Redesigning a minibinder against ferredoxin FdxD

The target was the probable ferredoxin FdxD from Actinomycetes.

Target sequence: MTDHDSKTEYGTRRLVVDRSVCAGHGLCYSRSPEVVDCDDSGYPVILQDALALDEHIAAAEEAVSVCPERALTLE

Starting binder sequence: PSVKDVAERARREMIETLRRRLGEERFRAAEAHVREMVSLTADSTRRKFARKGVSDESEEAIRYLRRILRKDWRIIKRKYLQ

Backbone model:
Amino acid sequence: MTDHDSKTEYGTRRLVVDRSVCAGHGLCYSRSPEVVDCDDSGYPVILQDALALDEHIAAAEEAVSVCPERALTLE
Amino acid sequence: PSVKDVAERARREMIETLRRRLGEERFRAAEAHVREMVSLTADSTRRKFARKGVSDESEEAIRYLRRILRKDWRIIKRKYLQ
């Protein structure tokens, strides 16, 4: 279920949030503010341009790990 | 003061405000949430500036920490004090 066949221009990794699962704690923001902002209700806002940097991919993985509901996925 | 010192002071002030405004049950939930958020923010800030070779007592690190804590506090206020 992966492919967009060589759609890799400009760092195509995506950090995706399932808002139906997210409880709005804001922990992903506190853990990885370089790649995840949030609205005032604590729901993540993905900083997609930041994911072009390799060093920010590790931060995205940490944001995925910190969420108790596993609402984020790094694709 | 260091990133850790500033974060601890901010946590204390947030908890004190929550204690004054909430009943016991809601306060306990809000306190736990604040403790976790501030701990994560302090840790992420210290790691960021350690990677840059910048002291966690620098004005740059403290300014960054305060920016993140400001959003942390807005989330807490909306969730518990609205």

All structures and binding outcomes described here were computed rather than measured.

1. The first substitution was T41H, in the binder's second helix, where Thr41 hydrogen-bonded to the target's Ser30. With histidine introduced, binding was predicted to weaken greatly against the reference (the best design so far, here the starting one). The variant could not be placed reliably on the target. A bulky ring probably did not fit where the small hydroxyl group had reached Ser30.

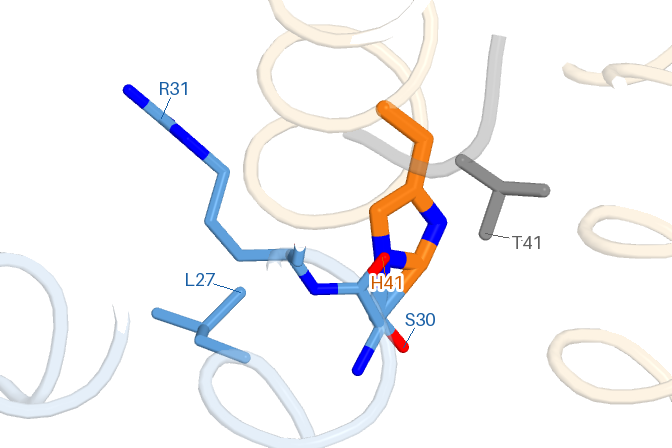
T41H beside target residues Leu27, Ser30 and Arg31, with the old side chain in gray, the new one in orange and the target's residues in blue. In every panel, a dashed line is a polar contact in that particular model; a bond that most other predictions lack is treated as absent in the text.

2. K71E reversed a charge in the third helix. Lys71 lay against the target's Tyr29 and Cys38, formed a salt bridge with Asp37 and hydrogen-bonded to the Cys38 backbone. When we introduced glutamate, we saw much looser predicted binding and no dependable complex. Asp37 would likely repel glutamate, which also cannot replace lysine as a hydrogen bond donor.

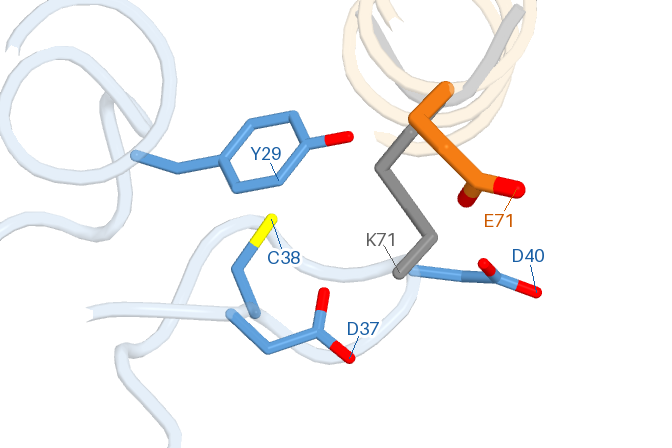
K71E overlaid on the earlier design's pose, with target residues Tyr29, Asp37, Cys38 and Asp40.

3. D43N neutralized Asp43, a second-helix residue that only grazed the target's Arg31. The variant's predicted affinity, set against the reference, came out far behind, and its position on the target was uncertain. So faint a contact did not explain this, though the negative charge may have offset repulsion between the binder's Arg47 and the target's Arg31.

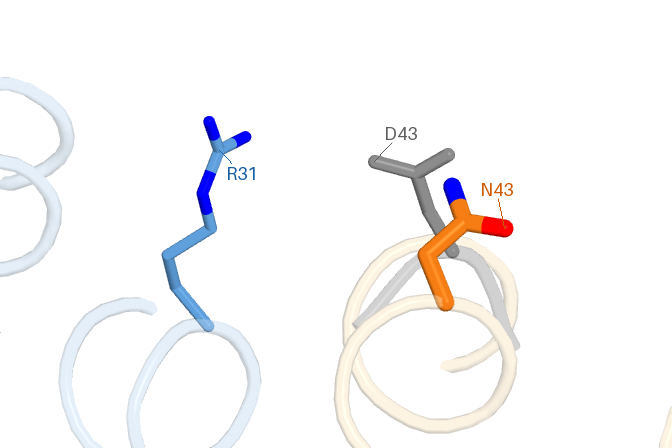
D43N beside the target's Arg31.

4. This trial paired M37Q with Y64I. Met37, in the second helix, rested on the target's Gly26 and Leu27, while Tyr64, in the third, brushed its Pro33 and Glu34. The variant's modelled affinity appeared far lower than the reference's, and no clear binding arrangement emerged. Polar glutamine may have suited the nonpolar patch poorly, but either substitution could have been responsible.

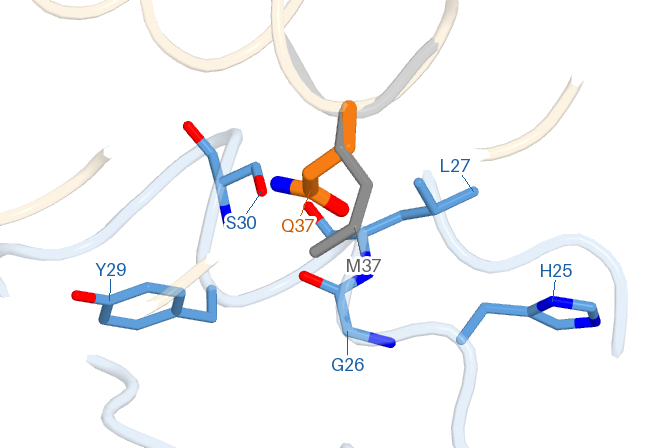
M37Q overlaid on the earlier design's pose, with target residues including Gly26 and Leu27.

5. Y64R changed only Tyr64, at its glancing contact with the target's Pro33 and Glu34. With arginine introduced, binding was predicted to improve, and this variant became the reference. Arg64 made the same marginal contacts, and the binder's Arg78 stopped leaning on the target's Asp40. The contacts did not explain the gain, although a positive charge near Glu34 may have helped.

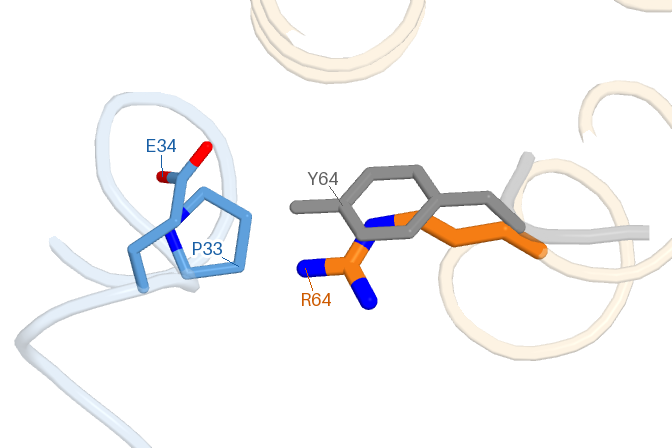
Y64R beside the target's Pro33 and Glu34.

6. I75L altered third-helix Ile75, which sat against the target's Cys38 and Gly42. On introducing leucine, we saw much looser computed binding than with the reference. Leu75 kept Gly42 but lost Cys38, and the binder's Lys79 lost its hydrogen bond to the target's Ala23 backbone. Since the two side chains differ only in branching, shape seemed to matter here, beyond simple hydrophobicity.

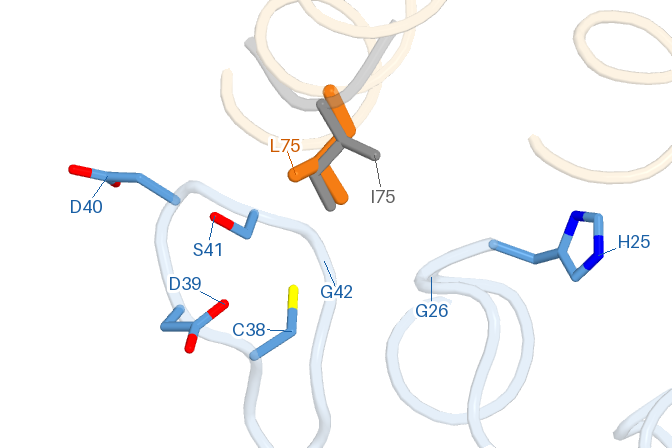
I75L with nearby target residues, including Cys38, Asp40, Ser41 and Gly42.

7. K71Y put an aromatic ring in place of the lysine that engaged the target's Tyr29, Asp37 and Cys38. Set against the reference, predicted affinity came out far behind, with no trustworthy bound structure. Tyrosine offers packing surface but no positive charge, so the missing salt bridge to Asp37 was a plausible cause.

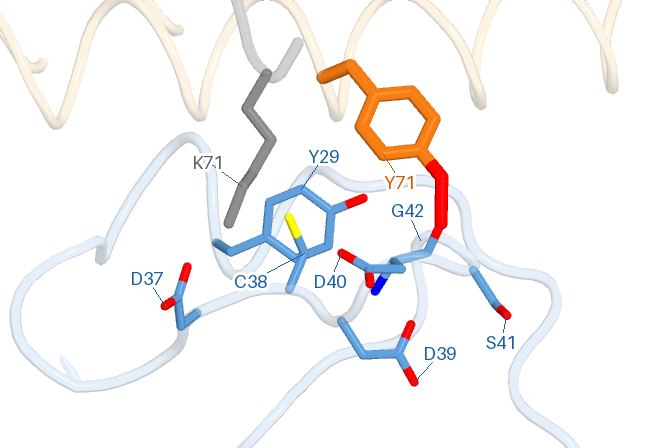
K71Y with nearby target residues, including Tyr29, Asp37 and Cys38.

8. K79Y replaced Lys79, near the end of the third helix, which hydrogen-bonded to the backbone of the target's Ala23. Predicted affinity was seemingly far lower than the reference's, and the variant's placement remained unresolved. A slender, flexible lysine could probably reach this target loop in a way that a rigid ring could not.

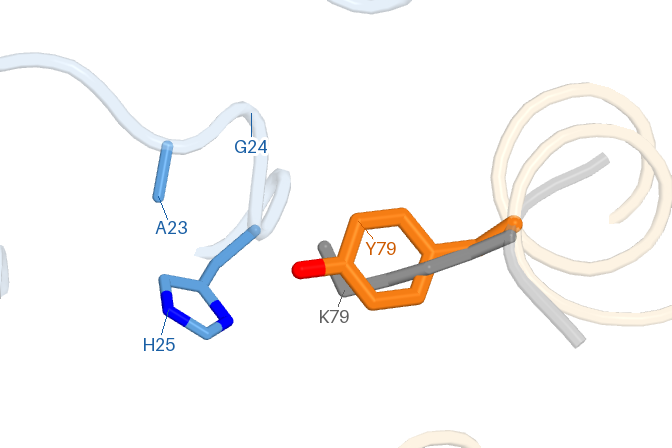
K79Y beside the target's Ala23, Gly24 and His25.

9. L40Y enlarged second-helix Leu40, which nestled among the target's Leu27, Ser30, Arg31 and Val66. Once tyrosine was introduced, binding was expected to weaken sharply relative to the reference. There was no reliable complex to inspect, but a site that closely surrounded leucine likely had no room for a longer side chain with a polar tip.

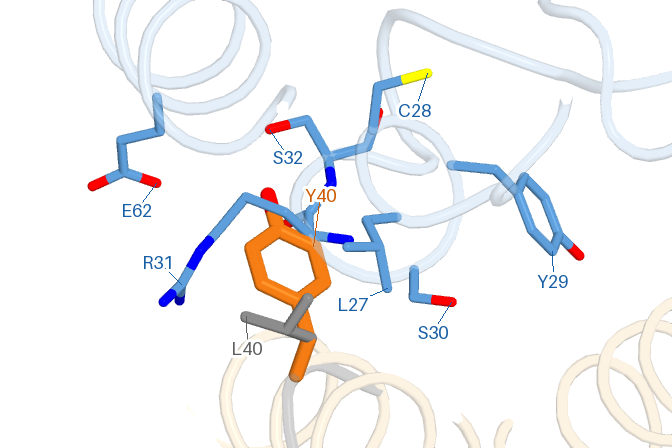
L40Y overlaid on the earlier design's pose, with target residues including Leu27, Ser30 and Arg31.

10. R64P and K71M both changed the third helix. Arg64 skimmed the target's Pro33 and Glu34, and Lys71 held its Tyr29, Asp37 and Cys38. When we introduced the pair, we saw far looser predicted binding than with the reference, and no settled docking position. Proline can disrupt a helix, and methionine mimics lysine's shape without its charge, so either could have done the damage.

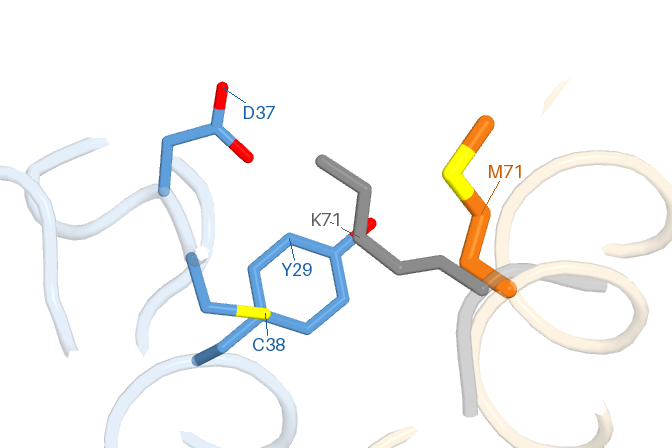
K71M overlaid on the earlier design's pose, with the target's Tyr29, Asp37 and Cys38.

11. K48I replaced second-helix Lys48, which had no consistent contact with the target. The variant's predicted affinity came out ahead of the reference's, so K48I was carried forward alongside Y64R. Ile48 packed against the target's Glu34, while the binder's Arg47 gained a salt bridge to Glu34 and a hydrogen bond to the target's Arg31 backbone. The binder's Arg78 lost its hydrogen bond to the target's Ser41. Isoleucine may have supported Glu34 while leaving its charge free to pair with Arg47.

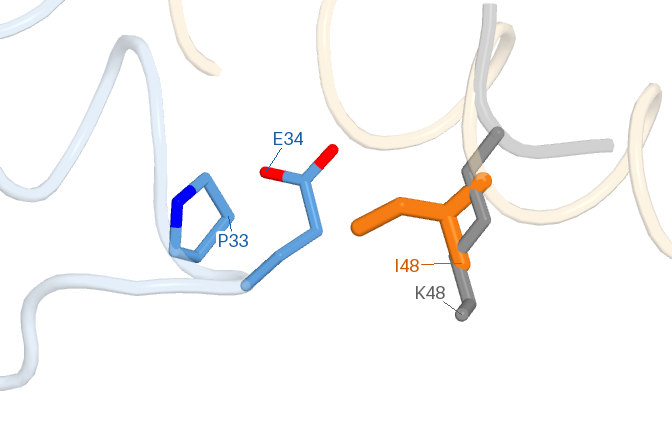
K48I beside the target's Pro33 and Glu34.

12. H33L changed second-helix His33, which lay against the target's His25 and hydrogen-bonded to its backbone. Computed affinity appeared far lower than that of the new reference, and no convincing bound arrangement was found. Leucine's side chain cannot form hydrogen bonds, which suggested that nonpolar contact alone was not enough at this target loop.

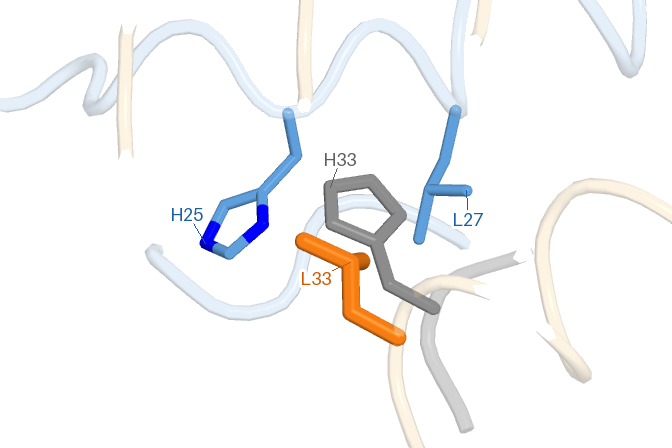
H33L overlaid on the earlier design's pose, with the target's His25 and Leu27.

13. E36L came together with R64Y, a return to the original tyrosine. Second-helix Glu36 rested on the target's Leu27, and Arg64 only just reached its Pro33. With both introduced, binding was predicted to improve, and the variant became the reference. Leu36 kept the Leu27 contact and Tyr64 settled against Pro33, which the binder's Ile68 no longer packed against. The binder's Arg51 gained packing and a salt bridge with the target's Glu55. Leucine was plausibly a better partner than glutamate for nonpolar Leu27, but neither substitution could be credited alone.

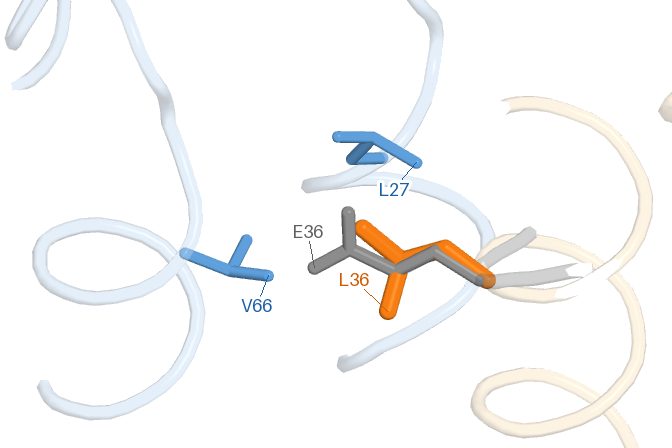
E36L beside the target's Leu27 and Val66.

14. I48K restored lysine where Ile48 leaned on the target's Glu34. When we introduced it, we saw looser predicted binding, so the reference kept isoleucine. Lys48 formed a salt bridge with Glu34, while the binder's Arg47 lost its bonds to Glu34 and the target's Arg31 backbone and paired with the target's Glu62. The binder's Thr41 also lost its hydrogen bond to the target's Ser30, although Ile75 regained contact with the target's Cys38. Lysine may have competed with Arg47 for Glu34, making one salt bridge at the expense of a better network.

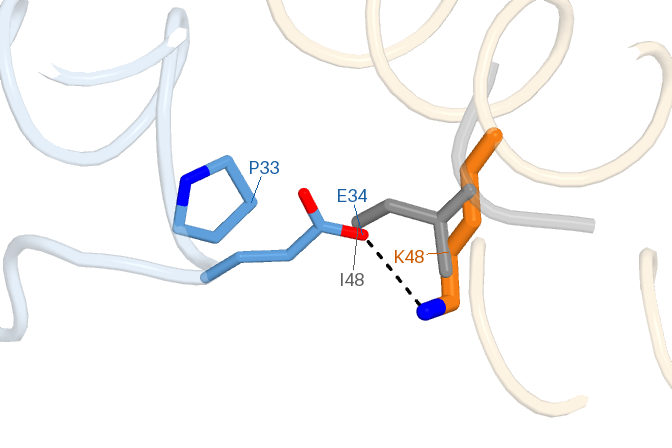
I48K beside the target's Pro33 and Glu34.

15. S44M was combined with R67F. Second-helix Ser44 hydrogen-bonded to the target's Ser30 backbone and touched its Pro33, while third-helix Arg67 made scant contact with its Tyr29. Against the reference, modelled affinity came out far behind, and the binder had no well-defined position. Methionine may have crowded a close approach while removing a hydrogen bond, though its effect could not be separated from phenylalanine's.

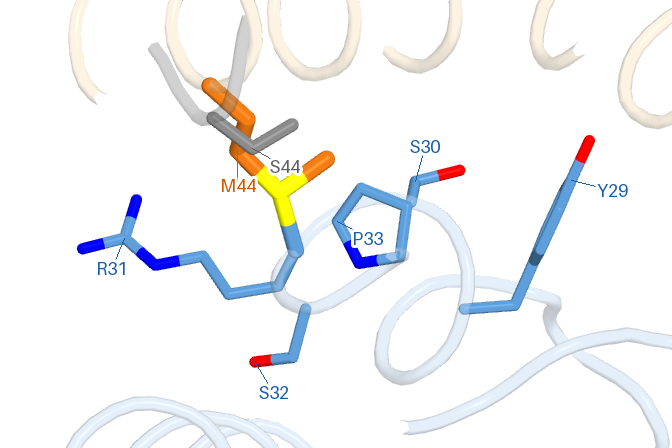
S44M with nearby target residues, including Tyr29, Ser30 and Pro33.

16. E13R, in the first helix, and A29I, in the second, changed residues with no lasting hold on the target. Predicted affinity seemed about the same, and the reference was retained. Neither new side chain engaged the target steadily. The binder's Arg51 lost its contacts with the target's Glu55, suggesting that those contributed little.

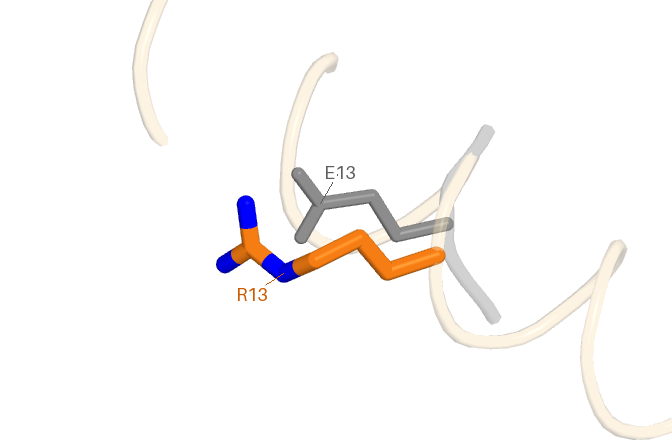
E13R, with no target residue near enough to be drawn.

17. Y64W enlarged the third-helix ring that rested on the target's Pro33. With tryptophan introduced, binding was predicted to stay about the same, and the reference kept tyrosine. Trp64 also lay against Pro33 and found no additional partner, so the smaller ring probably already covered the useful surface.

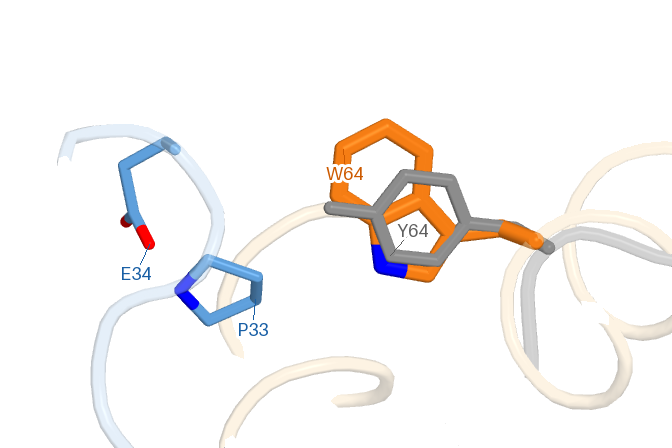
Y64W beside the target's Pro33 and Glu34.

18. L40H and R51V both changed the second helix. Leu40 sat among the target's Leu27, Ser30, Arg31 and Val66, while Arg51 formed salt bridges with its Glu34 and Glu55 and lay against the latter. On introducing both, we saw much looser predicted binding than with the reference, and no credible complex. A polar ring in leucine's site, the loss of arginine's charge, or both could have been the cause.

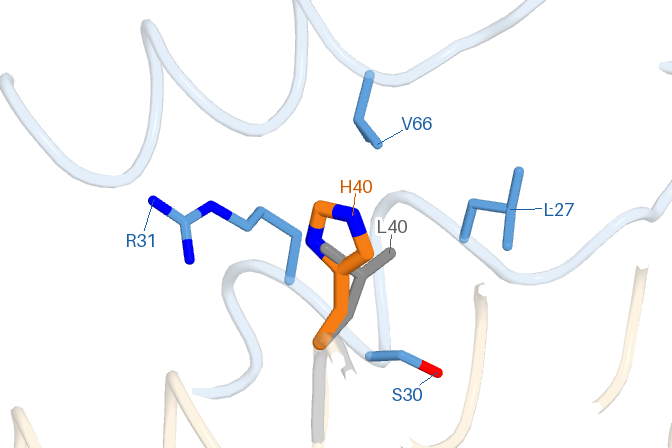
L40H overlaid on the earlier design's pose, with the target's Leu27, Ser30, Arg31 and Val66.

The best design overall came from trial 13. Because position 64 had returned to tyrosine, it differed from the start only by E36L and K48I. Its predicted binding was far better than the starting design's, and its interface was modelled with confidence.

Final binder sequence: PSVKDVAERARREMIETLRRRLGEERFRAAEAHVRLMVSLTADSTRRIFARKGVSDESEEAIRYLRRILRKDWRIIKRKYLQ

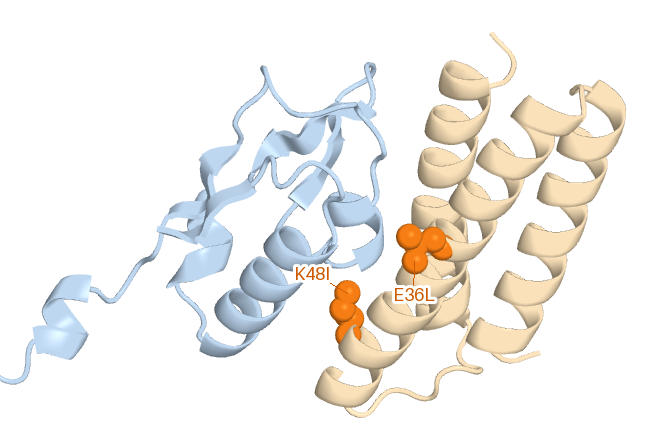
The final complex, with the target in pale blue, the binder in pale orange and the side chains that differ from the start as orange spheres.

Against this target, the predictions favored closely fitted nonpolar side chains along the binder's second and third helices. Leu36, Met37 and Leu40 gathered around the target's Leu27, while Ile68 and Ile75 met its Tyr29 and Gly42, respectively. At binder position 48, isoleucine was preferred to lysine in both directions of the swap, apparently because it let the binder's Arg47 pair with the target's Glu34.

The predictions also favored keeping specific polar partners: a positive Lys71 for the target's Asp37, His33 and Lys79 for the target's loop backbone at His25 and Ala23, and a small hydroxyl-bearing Thr41 for its Ser30. The binder's Asp43 was worth keeping despite its faint contact. Support for the binder's Met37, Ser44 and Arg51 came only from paired substitutions, and its Ile68 and Asp72, the latter also bonded to the target's Ser30, were never varied. Binder position 64 was more forgiving, accepting tyrosine, arginine or tryptophan.

The substitutions to avoid, by these predictions, were bulky rings at binder positions 40, 41 and 79, loss of the positive charge at 71 or the negative charge at 43, and leucine at 33 or 75.